# Nanobody substitutions against a prolyl-tRNA synthetase associated domain

The binder covers a patch of loops, strands and helices where basic side chains lie among aromatic, aliphatic and small polar ones. This surface belongs to a prolyl-tRNA synthetase associated domain-containing protein from Eubacteriales. All structures and binding outcomes here are computational predictions, and none has been measured.

Target sequence: MNMDTEKRVYETLDLLEIKYYKHEHIPVYTIEDADKLEIDLKGMLCKNLFLRNRKGDIHYLIILDENKRLDLKELAKQIGSSSLSFASEYRLFRYLGLAPGSVSPFGLINDKEKEVIVLMDRDIASAEIVNFHPNVNNVTLELSYDDFEKFIRWQKNQYSFVDI

Starting nanobody: QVQLQESGGGLVQPGGSLRLSCAASGFIVSDFVLSWVRQAPGEGREWVSSIEPNGSEIYYADSVKGRFTIARDNVKNTLYLLMDSLKSDDTAVYYCARADEDYEEPSWGQGTQVTVSS

Structure prediction before any mutation:
């Protein structure tokens, strides 16, 4: 675990006076373990997908309900991008400072050049409460959507809403 | 749904060569990073090589660099591993893996056995 990355998340949220609730749970190592680990979280559990355009010079972090499926061709059409694909672990580390298994929008604190474009599924804006991992796989942070958007605005990355 | 089926393993002498193939279906293959991972008896899984969706960037573990070549054919939905200068330490079950879109547990095939015997 990269303790500096998790610590920096909490420090940033505290600096922004963002109220959050920390839910600790056991790490998930297998698909069978994930199926057996039913945690009753308030609000929407979000997933975070890191994408690149065909040339590989533009990267997107898309945030959506974990239960939704993303059609990359339709997304590319909607945002006016060349074909999209999932970015490699190398790119994940390069642009967001994150390792696999710990992807979250809080990795944006590592994007010093504000290169990553944030795409938010409009459905998450309708949720009052959202849940994310704080760059580790055994913790889930619960916070209001309004405070999550406050964090995104503070990061100064470009962001926009999409319809998934 | 996601299906990954490896083939091409076998018994080979040190210094020999093998070509592994992985037939992929049930997802849009060109959307994903694909990888080879191997597991020796009694060991954890060891990452071997990965290739970007369009083939633009390729990564190798230091232990195989210069000896193995990864390639993909997005028309045939097939991933390859060309293994040259094989050593006994390369003995393992080799798995094709598709990266998880959320970077959690990858999807795996059933594996193909490679045995390098002196």
């Amino acid at each position: 675990m990269n303790m500096d990355t998790e610590k920096r998340v909490y420090e940033t949220l505290d600096l922004l006076e963002i109220k959050y609730y920390k839910h600790e749970h056991i790490p998930v190592y297998t698909i069978e373990d994930a199926d057996k680990l039913e945690i009753d979280l308030k609000g929407m559990l979000c997933k975070n997908l890191f994408l690149r355009n065909r040339k590989g010079d533009i990267h997107y972090l898309i945030i959506l309900d974990e239960n939704k499926r993303l059609d990359l061709k339709e997304l590319a059409k909607q945002i006016g991008s060349s074909s999209l694909s999932f970015a490699s672990e190398y790119r994940l580390f390069r642009y967001l400072g994150l390792a696999p298994g710990s992807v979250s929008p809080f990795g944006l604190i590592n994007d010093k050049e504000k290169e990553v474009i944030v795409l938010m599924d409009r459905d998450i804006a309708s949720a009052e409460i959202v849940n994310f991992h704080p760059n580790v796989n055994n913790v889930t942070l619960e916070l209001s959507y309004d405070d999550f958007e406050k964090f995104i605005r503070w990061q100064k990355n470009q962001y926009s809403f999409v319809d998934i | 749904q996601v299906q990954l089926q490896e083939s091409g393993g076998g018994l080979v002498q040190p210094g020999g060569s093998l070509r592994l193939s992985c037939a992929a279906s049930g997802f849009i293959v060109s959307d994903f990073v694909l990888s080879w991972v191997r597991q020796a008896p009694g060991e954890g899984r060891e990452w071997v090589s990965s290739i970007e969706p369009n083939g633009s960037e390729i990564y190798y573990a230091d232990s195989v660099k210069g000896r193995f070549t990864i390639a993909r054919d997005n028309v045939k939905n097939t991933l390859y591993l060309l293994m040259d200068s094989l050593k006994s330490d390369d003995t393992a079950v080799y798995y094709c893996a598709r990266a998880d879109e959320d970077y959690e547990e990858p999807s795996w095939g059933q594996g193909t056995q490679v045995t390098v015997s002196s």

Numbering runs sequentially along each chain and follows no antibody scheme. Every substitution is in the binder, and each mutant is compared with the parent sequence, the best design up to that point.

## Asp31Arg + Tyr103His

Asp31 in CDR1 rests against target Leu72 and Phe86, sharing a backbone hydrogen bond with the latter. Tyr103 in CDR3 contacts target Phe50, Glu89, Leu92, Pro100 and Val103, and hydrogen-bonds to the backbone of Ala87 and Gly101. Predicted affinity falls for the pair, and the mutant cannot be placed reliably on the target. Either substitution could be responsible.

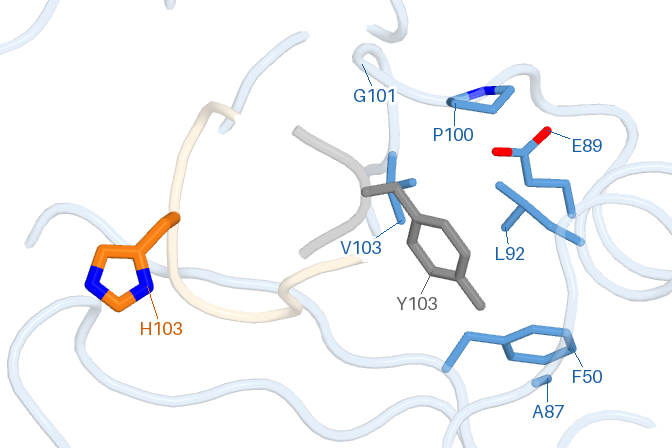
Tyr103His is overlaid on the parent pose near target Phe50, Leu92 and Pro100, with the old side chain gray, the new one orange and target residues blue. Here and below, any dashes link polar atoms that lie close in one sampled model; some don't hold up in repeat predictions, and the text doesn't count them.

## Ser30Leu

Ser30 in CDR1 only grazes target Ser85. With leucine here, predicted affinity falls and the binding geometry becomes uncertain. So marginal a contact does not explain the loss.

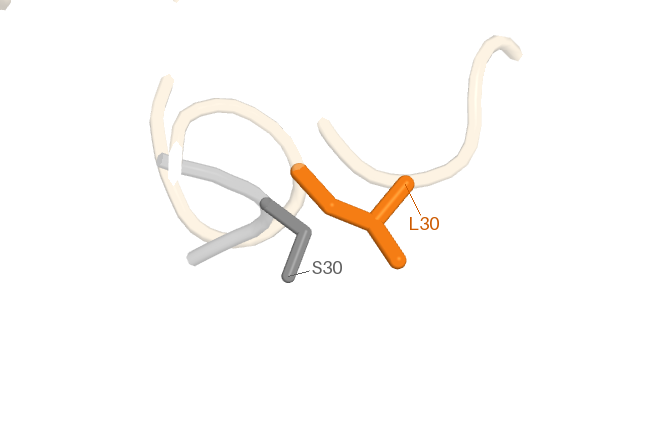
Ser30Leu is shown with no target residue close enough to draw.

## Glu101Asp

Glu101 in CDR3 forms a salt bridge with target Lys47 and lies against Leu49 and Phe86. Shortening it to aspartate lowers predicted affinity. No dependable complex emerges, but since the charge is preserved, lost reach is a plausible cause.

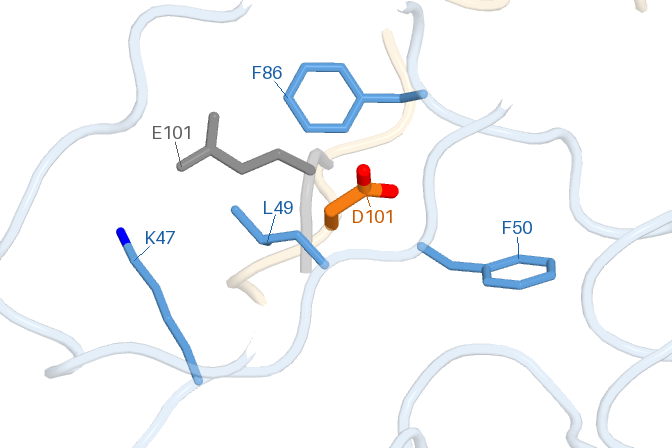
Glu101Asp is overlaid on the parent pose beside target Lys47, Leu49 and Phe86.

## Asp102Glu

Asp102 in CDR3 brushes target Lys47, Asn48, Leu49 and Val103. Predicted affinity rises sharply with glutamate, and this mutant becomes the parent sequence. Glu102 settles against target Lys47, and binder Tyr103 gains contact with target Ala87. The extra methylene probably helps the acidic side chain reach the lysine, which no longer forms a salt bridge with binder Glu101.

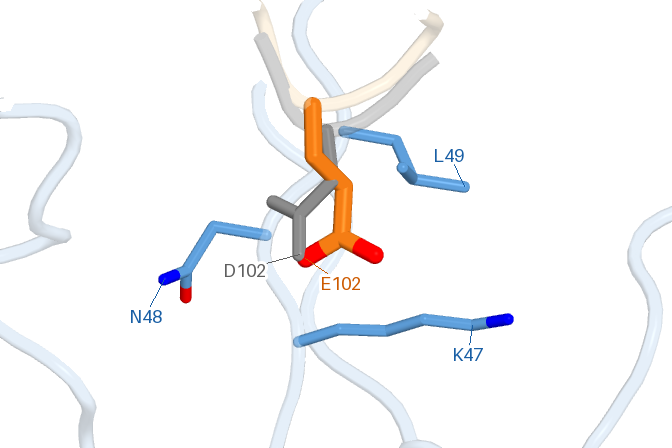
Asp102Glu appears with target Lys47, Asn48 and Leu49.

## Tyr103Ile

Tyr103 now sits among target Phe50, Ala87, Glu89, Leu92, Pro100 and Val103, with a hydrogen bond to the Ala87 backbone. Isoleucine brings a steep fall in predicted affinity and leaves the binder without a reliable placement. Hydrophobicity alone seems insufficient at a site where tyrosine also offers length, a flat ring and a hydroxyl.

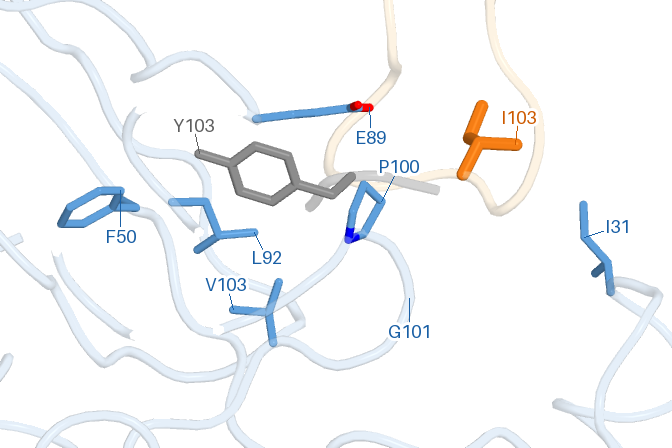
Tyr103Ile is overlaid on the parent pose among target Phe50, Leu92, Pro100 and Val103.

## Glu101Leu

In this parent sequence, Glu101 leans on target Leu49 and Phe86. Predicted affinity falls sharply when leucine replaces it, and the modelled complex is uncertain. Those nonpolar neighbours might be expected to suit leucine, so the loss may reflect a need for negative charge near target Lys47.

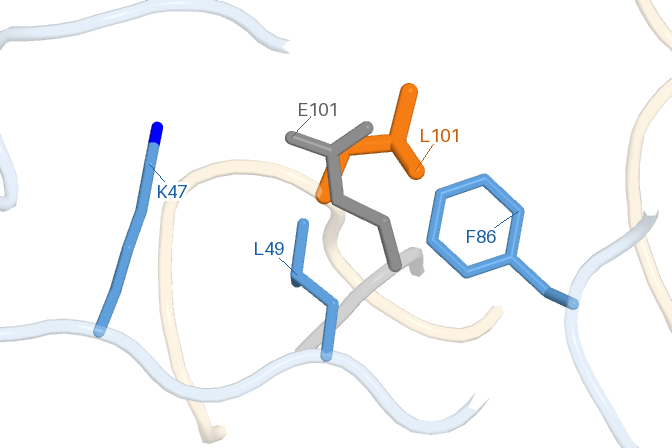
Glu101Leu appears with target Lys47, Leu49 and Phe86.

## Glu102Leu

Glu102 lies against target Lys47. Exchanging it for leucine causes a large fall in predicted affinity, with no trustworthy pose to inspect. Taken with the weaker prediction for aspartate, this suggests that the position needs both negative charge and the length of glutamate.

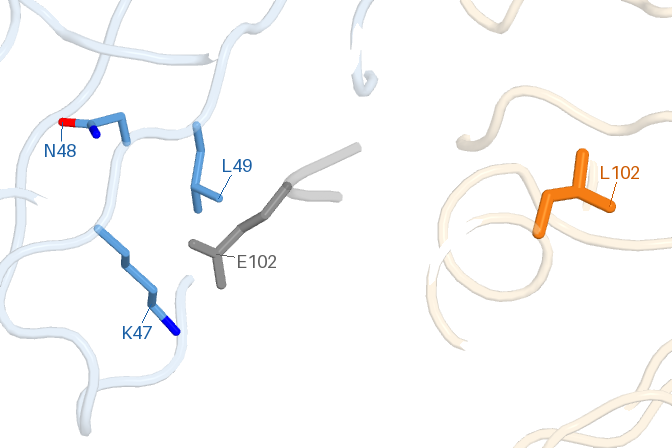
Glu102Leu is overlaid on the parent pose beside target Lys47, Asn48 and Leu49.

## Asp31Trp + Glu101Phe

Asp31 touches target Leu72 and Phe86, while Glu101 touches target Leu49 and Phe86. With both made aromatic, predicted affinity falls and the pose shifts. Trp31 keeps the old contacts and adds target Asp71, whereas Phe101 moves to target Ala87, Ser88 and Glu89.

Binder Tyr103 loses target Phe50 and Ala87, hydrogen bond included, and picks up target Thr30 and Ile31. Binder Glu105 also meets Thr30. The added bulk may push CDR3 out of its seat, though the effects of the two substitutions cannot be separated.

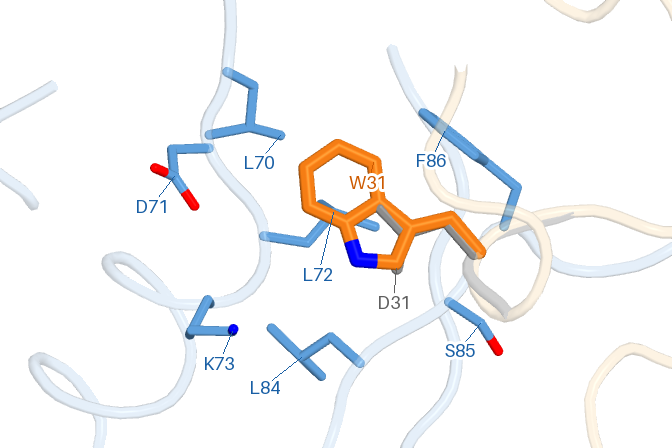
Asp31Trp appears with target Asp71, Leu72, Ser85 and Phe86.

## Glu101Trp

Tryptophan replaces Glu101, which contacts target Leu49 and Phe86. The fall in predicted affinity is large, and no binding mode is well supported. The indole is probably too bulky for this position, and it also removes the charge.

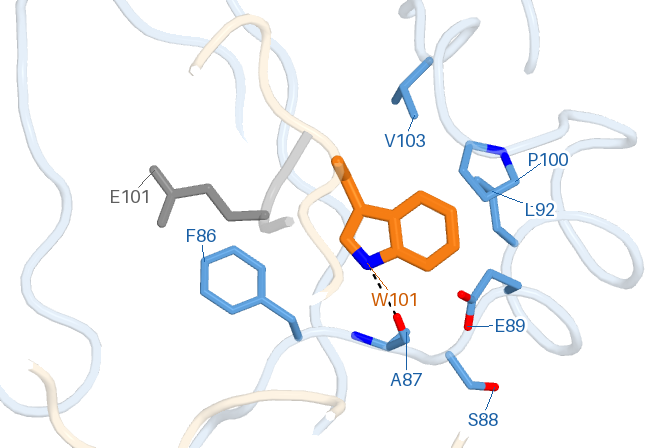
Glu101Trp appears with target Phe86, Ala87, Ser88 and Glu89.

## Pro53Ser + Tyr59Met

In CDR2, Pro53 rests on target Ser85 and Tyr59 on target Tyr90. Predicted affinity is essentially unchanged, so the parent sequence stays. Ser53 only skims target Ser85 and Met59 has no consistent partner, while binder Ser56 gains a hydrogen bond to target Arg52. That bond may offset the lost packing, but neither substitution is shown to be neutral alone.

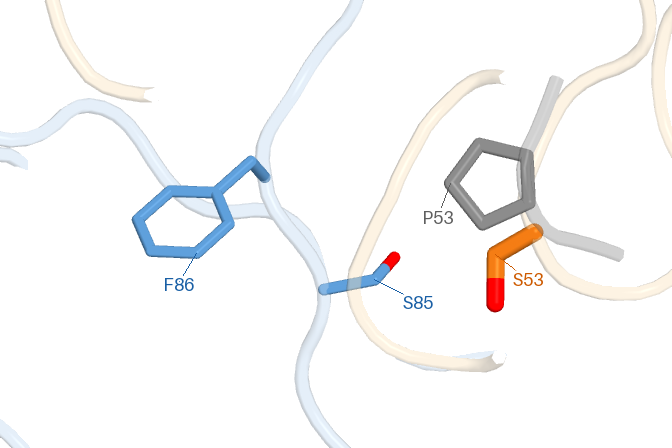
Pro53Ser appears beside target Ser85 and Phe86.

## Tyr103Ser

Tyr103 occupies the site lined by target Phe50, Leu92, Pro100 and Val103 and bonds to the Ala87 backbone. Cutting it down to serine makes predicted affinity fall steeply, and the binder's position is unresolved. Serine has a hydroxyl but is presumably too short to reach the same partner or fill the ring's space.

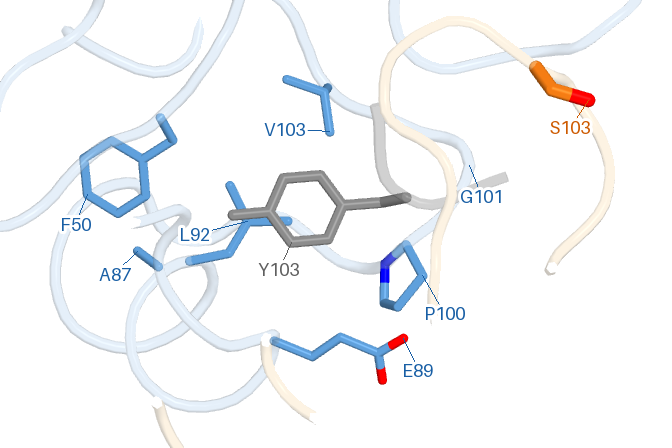
Tyr103Ser is overlaid on the parent pose among target Phe50, Ala87, Leu92 and Pro100.

## Pro53Thr

Pro53 contacts target Ser85. Threonine lowers predicted affinity greatly and yields no convincing complex. Because serine is tolerated here alongside Tyr59Met, loss of the proline ring is an unlikely sole cause. Threonine's branched side chain may crowd the site or disturb the CDR2 turn.

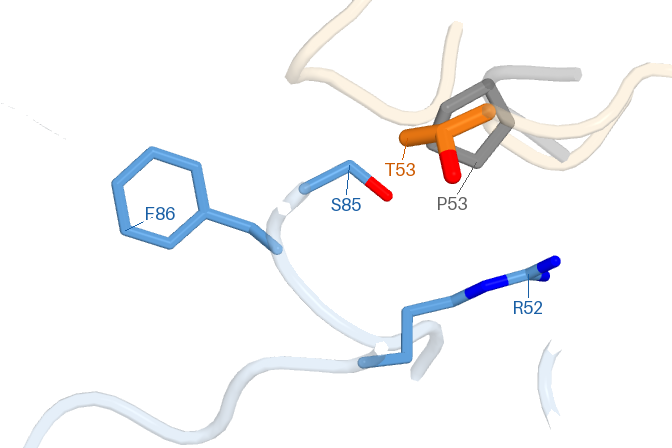
Pro53Thr is overlaid on the parent pose near target Arg52, Ser85 and Phe86.

## Tyr103Glu

Glutamate takes the place of Tyr103, whose mostly nonpolar surroundings also include target Glu89. Predicted affinity falls. The binder adopts a different pose, in which Glu103 makes only glancing contact with target Arg69 and Phe86. Burying a carboxylate in the original site, beside another acid, is likely unfavorable.

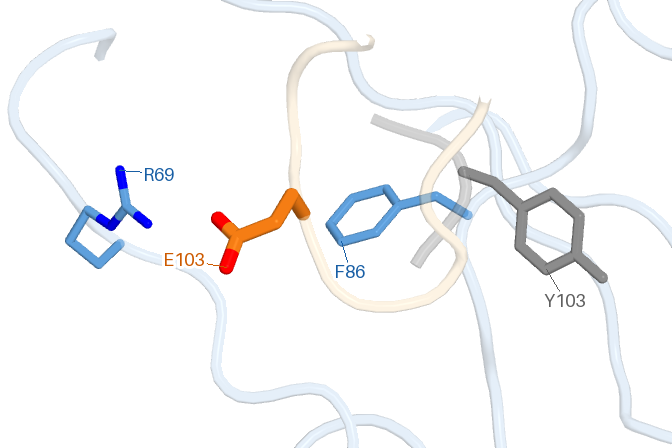
Tyr103Glu appears near target Arg69 and Phe86, with the parent binder overlaid on the mutant's pose.

## Asp31Val

Asp31 lies against target Leu72 and Phe86 and makes a backbone hydrogen bond with Phe86. With valine, predicted affinity rises, and the substitution joins Asp102Glu in the parent sequence. Val31 keeps these interactions and adds contact with target Ser85. A compact nonpolar side chain probably suits the leucine and phenylalanine better than a carboxylate, which is costly to strip of water.

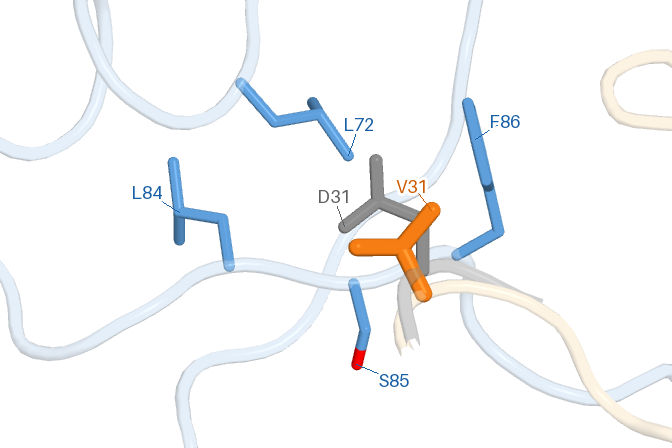
Asp31Val appears with target Leu72, Leu84, Ser85 and Phe86.

## Asn54Phe

Asn54 in CDR2 hydrogen-bonds to the backbone of target Arg54. Predicted affinity falls sharply with phenylalanine. The ring spreads across target Arg54, Ser83, Leu84 and Ser85, but the hydrogen bond disappears, binder Val31 loses its packing against target Phe86, and binder Tyr59 leaves target Tyr90. The wider local contact apparently cannot repay these losses.

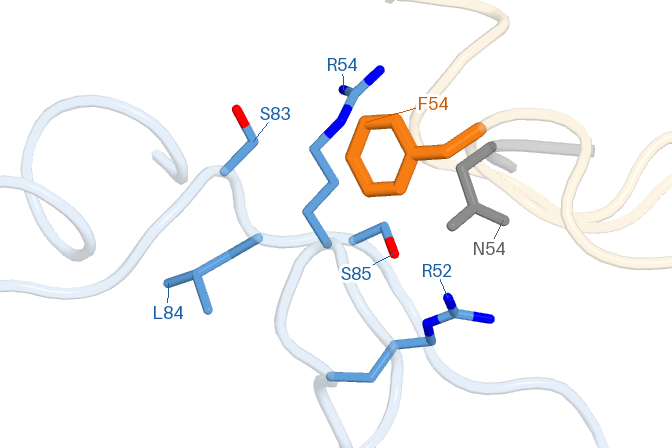
Asn54Phe appears with target Arg54, Ser83, Leu84 and Ser85.

## Pro53Ser + Glu57Asp

Pro53 touches target Ser85, and Glu57 in CDR2 forms salt bridges with target Arg52 and Arg91. Together the substitutions raise predicted affinity, and both enter the parent sequence. Ser53 hydrogen-bonds to target Ser85, and Asp57 keeps the salt bridges.

Binder Glu52 gains packing against target Arg52 and Ser88, and binder Tyr59 gains a hydrogen bond to Ser88. The smaller residues may let CDR2 sit closer, but neither is tested alone, so the gain belongs to the pair.

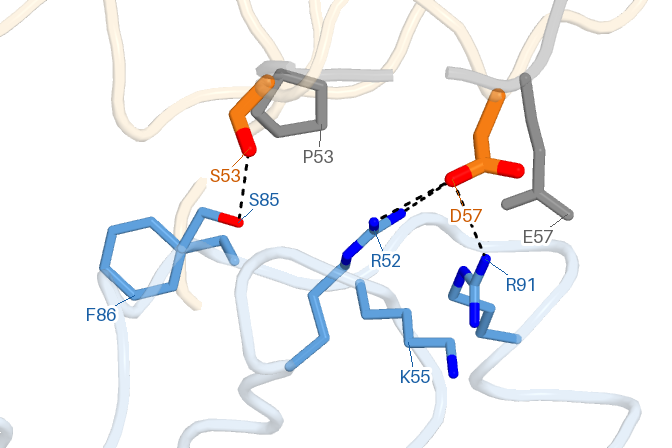
Pro53Ser + Glu57Asp appears with target Arg52, Ser85 and Arg91.

## Ser53Phe

Ser53 holds a hydrogen bond to target Ser85. Replacing it with phenylalanine produces a large fall in predicted affinity. Phe53 contacts target Arg54, Ser83 and Ser85 without that bond, and binder Glu52 loses its packing against target Arg52. The ring plausibly props CDR2 away from the surface.

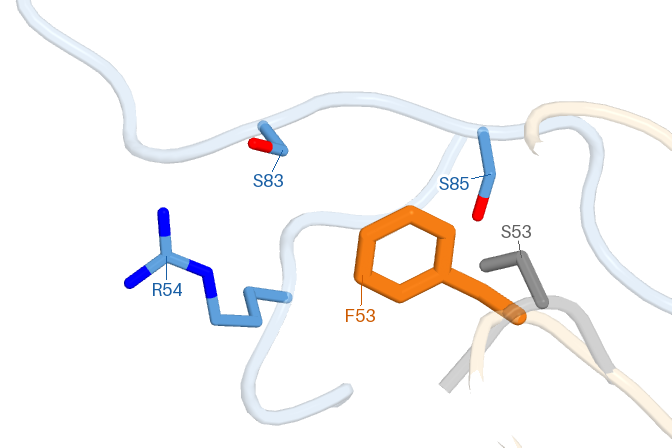
Ser53Phe appears with target Arg54, Ser83 and Ser85.

## Asp57Gly

Asp57 pairs with target Arg52 and Arg91. Without its side chain, predicted affinity falls steeply. Gly57 makes no lasting contact and the pose shifts, costing binder Glu52 its packing against target Arg52 and binder Ser53 its bond to target Ser85. The salt bridges seem to position the whole loop, and glycine's flexibility may add to the loss.

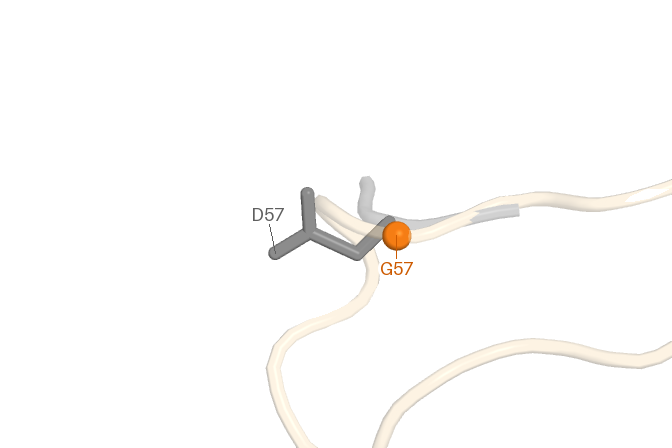
Asp57Gly is shown with the parent binder overlaid on the mutant's pose and no target residue close enough to draw.

## Asp31Val + Pro53Ser + Glu57Asp + Asp102Glu

The best design of the series carries these four substitutions. Its predicted affinity is far above that of the starting nanobody, and its interface is modelled with confidence.

Final nanobody: QVQLQESGGGLVQPGGSLRLSCAASGFIVSVFVLSWVRQAPGEGREWVSSIESNGSDIYYADSVKGRFTIARDNVKNTLYLLMDSLKSDDTAVYYCARADEEYEEPSWGQGTQVTVSS

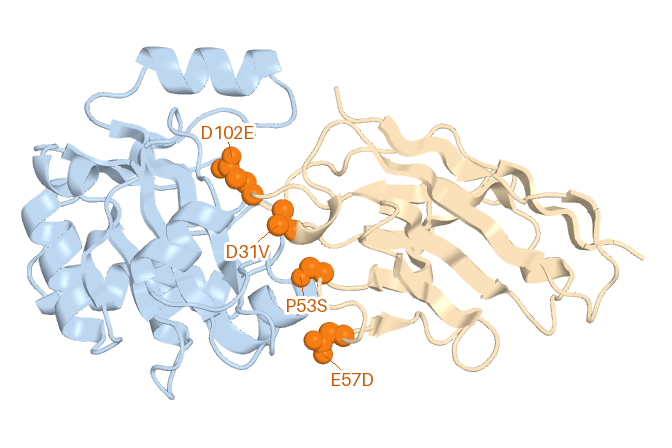
The whole final complex shows the target in pale blue and the binder in pale orange, with side chains that differ from the start as orange spheres.

## What this target wants from a binder

In CDR3, the predictions favor tyrosine at 103, set among target Phe50, Leu92, Pro100 and Val103 and bonded to the Ala87 backbone. They also favor glutamate at both 101, beside target Leu49 and Phe86, and 102, against target Lys47. Neither aspartate nor leucine does as well at either position.

In CDR1, valine is preferred to aspartate at 31, facing target Leu72 and Phe86 with its backbone hydrogen bond intact. Binder Phe32 and Val33 contact target Phe86 and Ser88 respectively, though no alternatives are tested.

In CDR2, the predictions favor acids and small hydrogen-bonding residues. Binder Glu52 and Asp57 meet target Arg52 and Arg91, binder Ser53 bonds to target Ser85, and binder Asn54 bonds to the backbone of target Arg54. Binder Tyr59 adds contact with target Ser88 and Tyr90, although its individual value is unsettled.

The predictions argue against replacing Tyr103, removing the acids at 57, 101 or 102, and placing leucine at 30 or threonine at 53. They also disfavor large aromatics at 53, 54 and 101, even where the ring touches more of the target.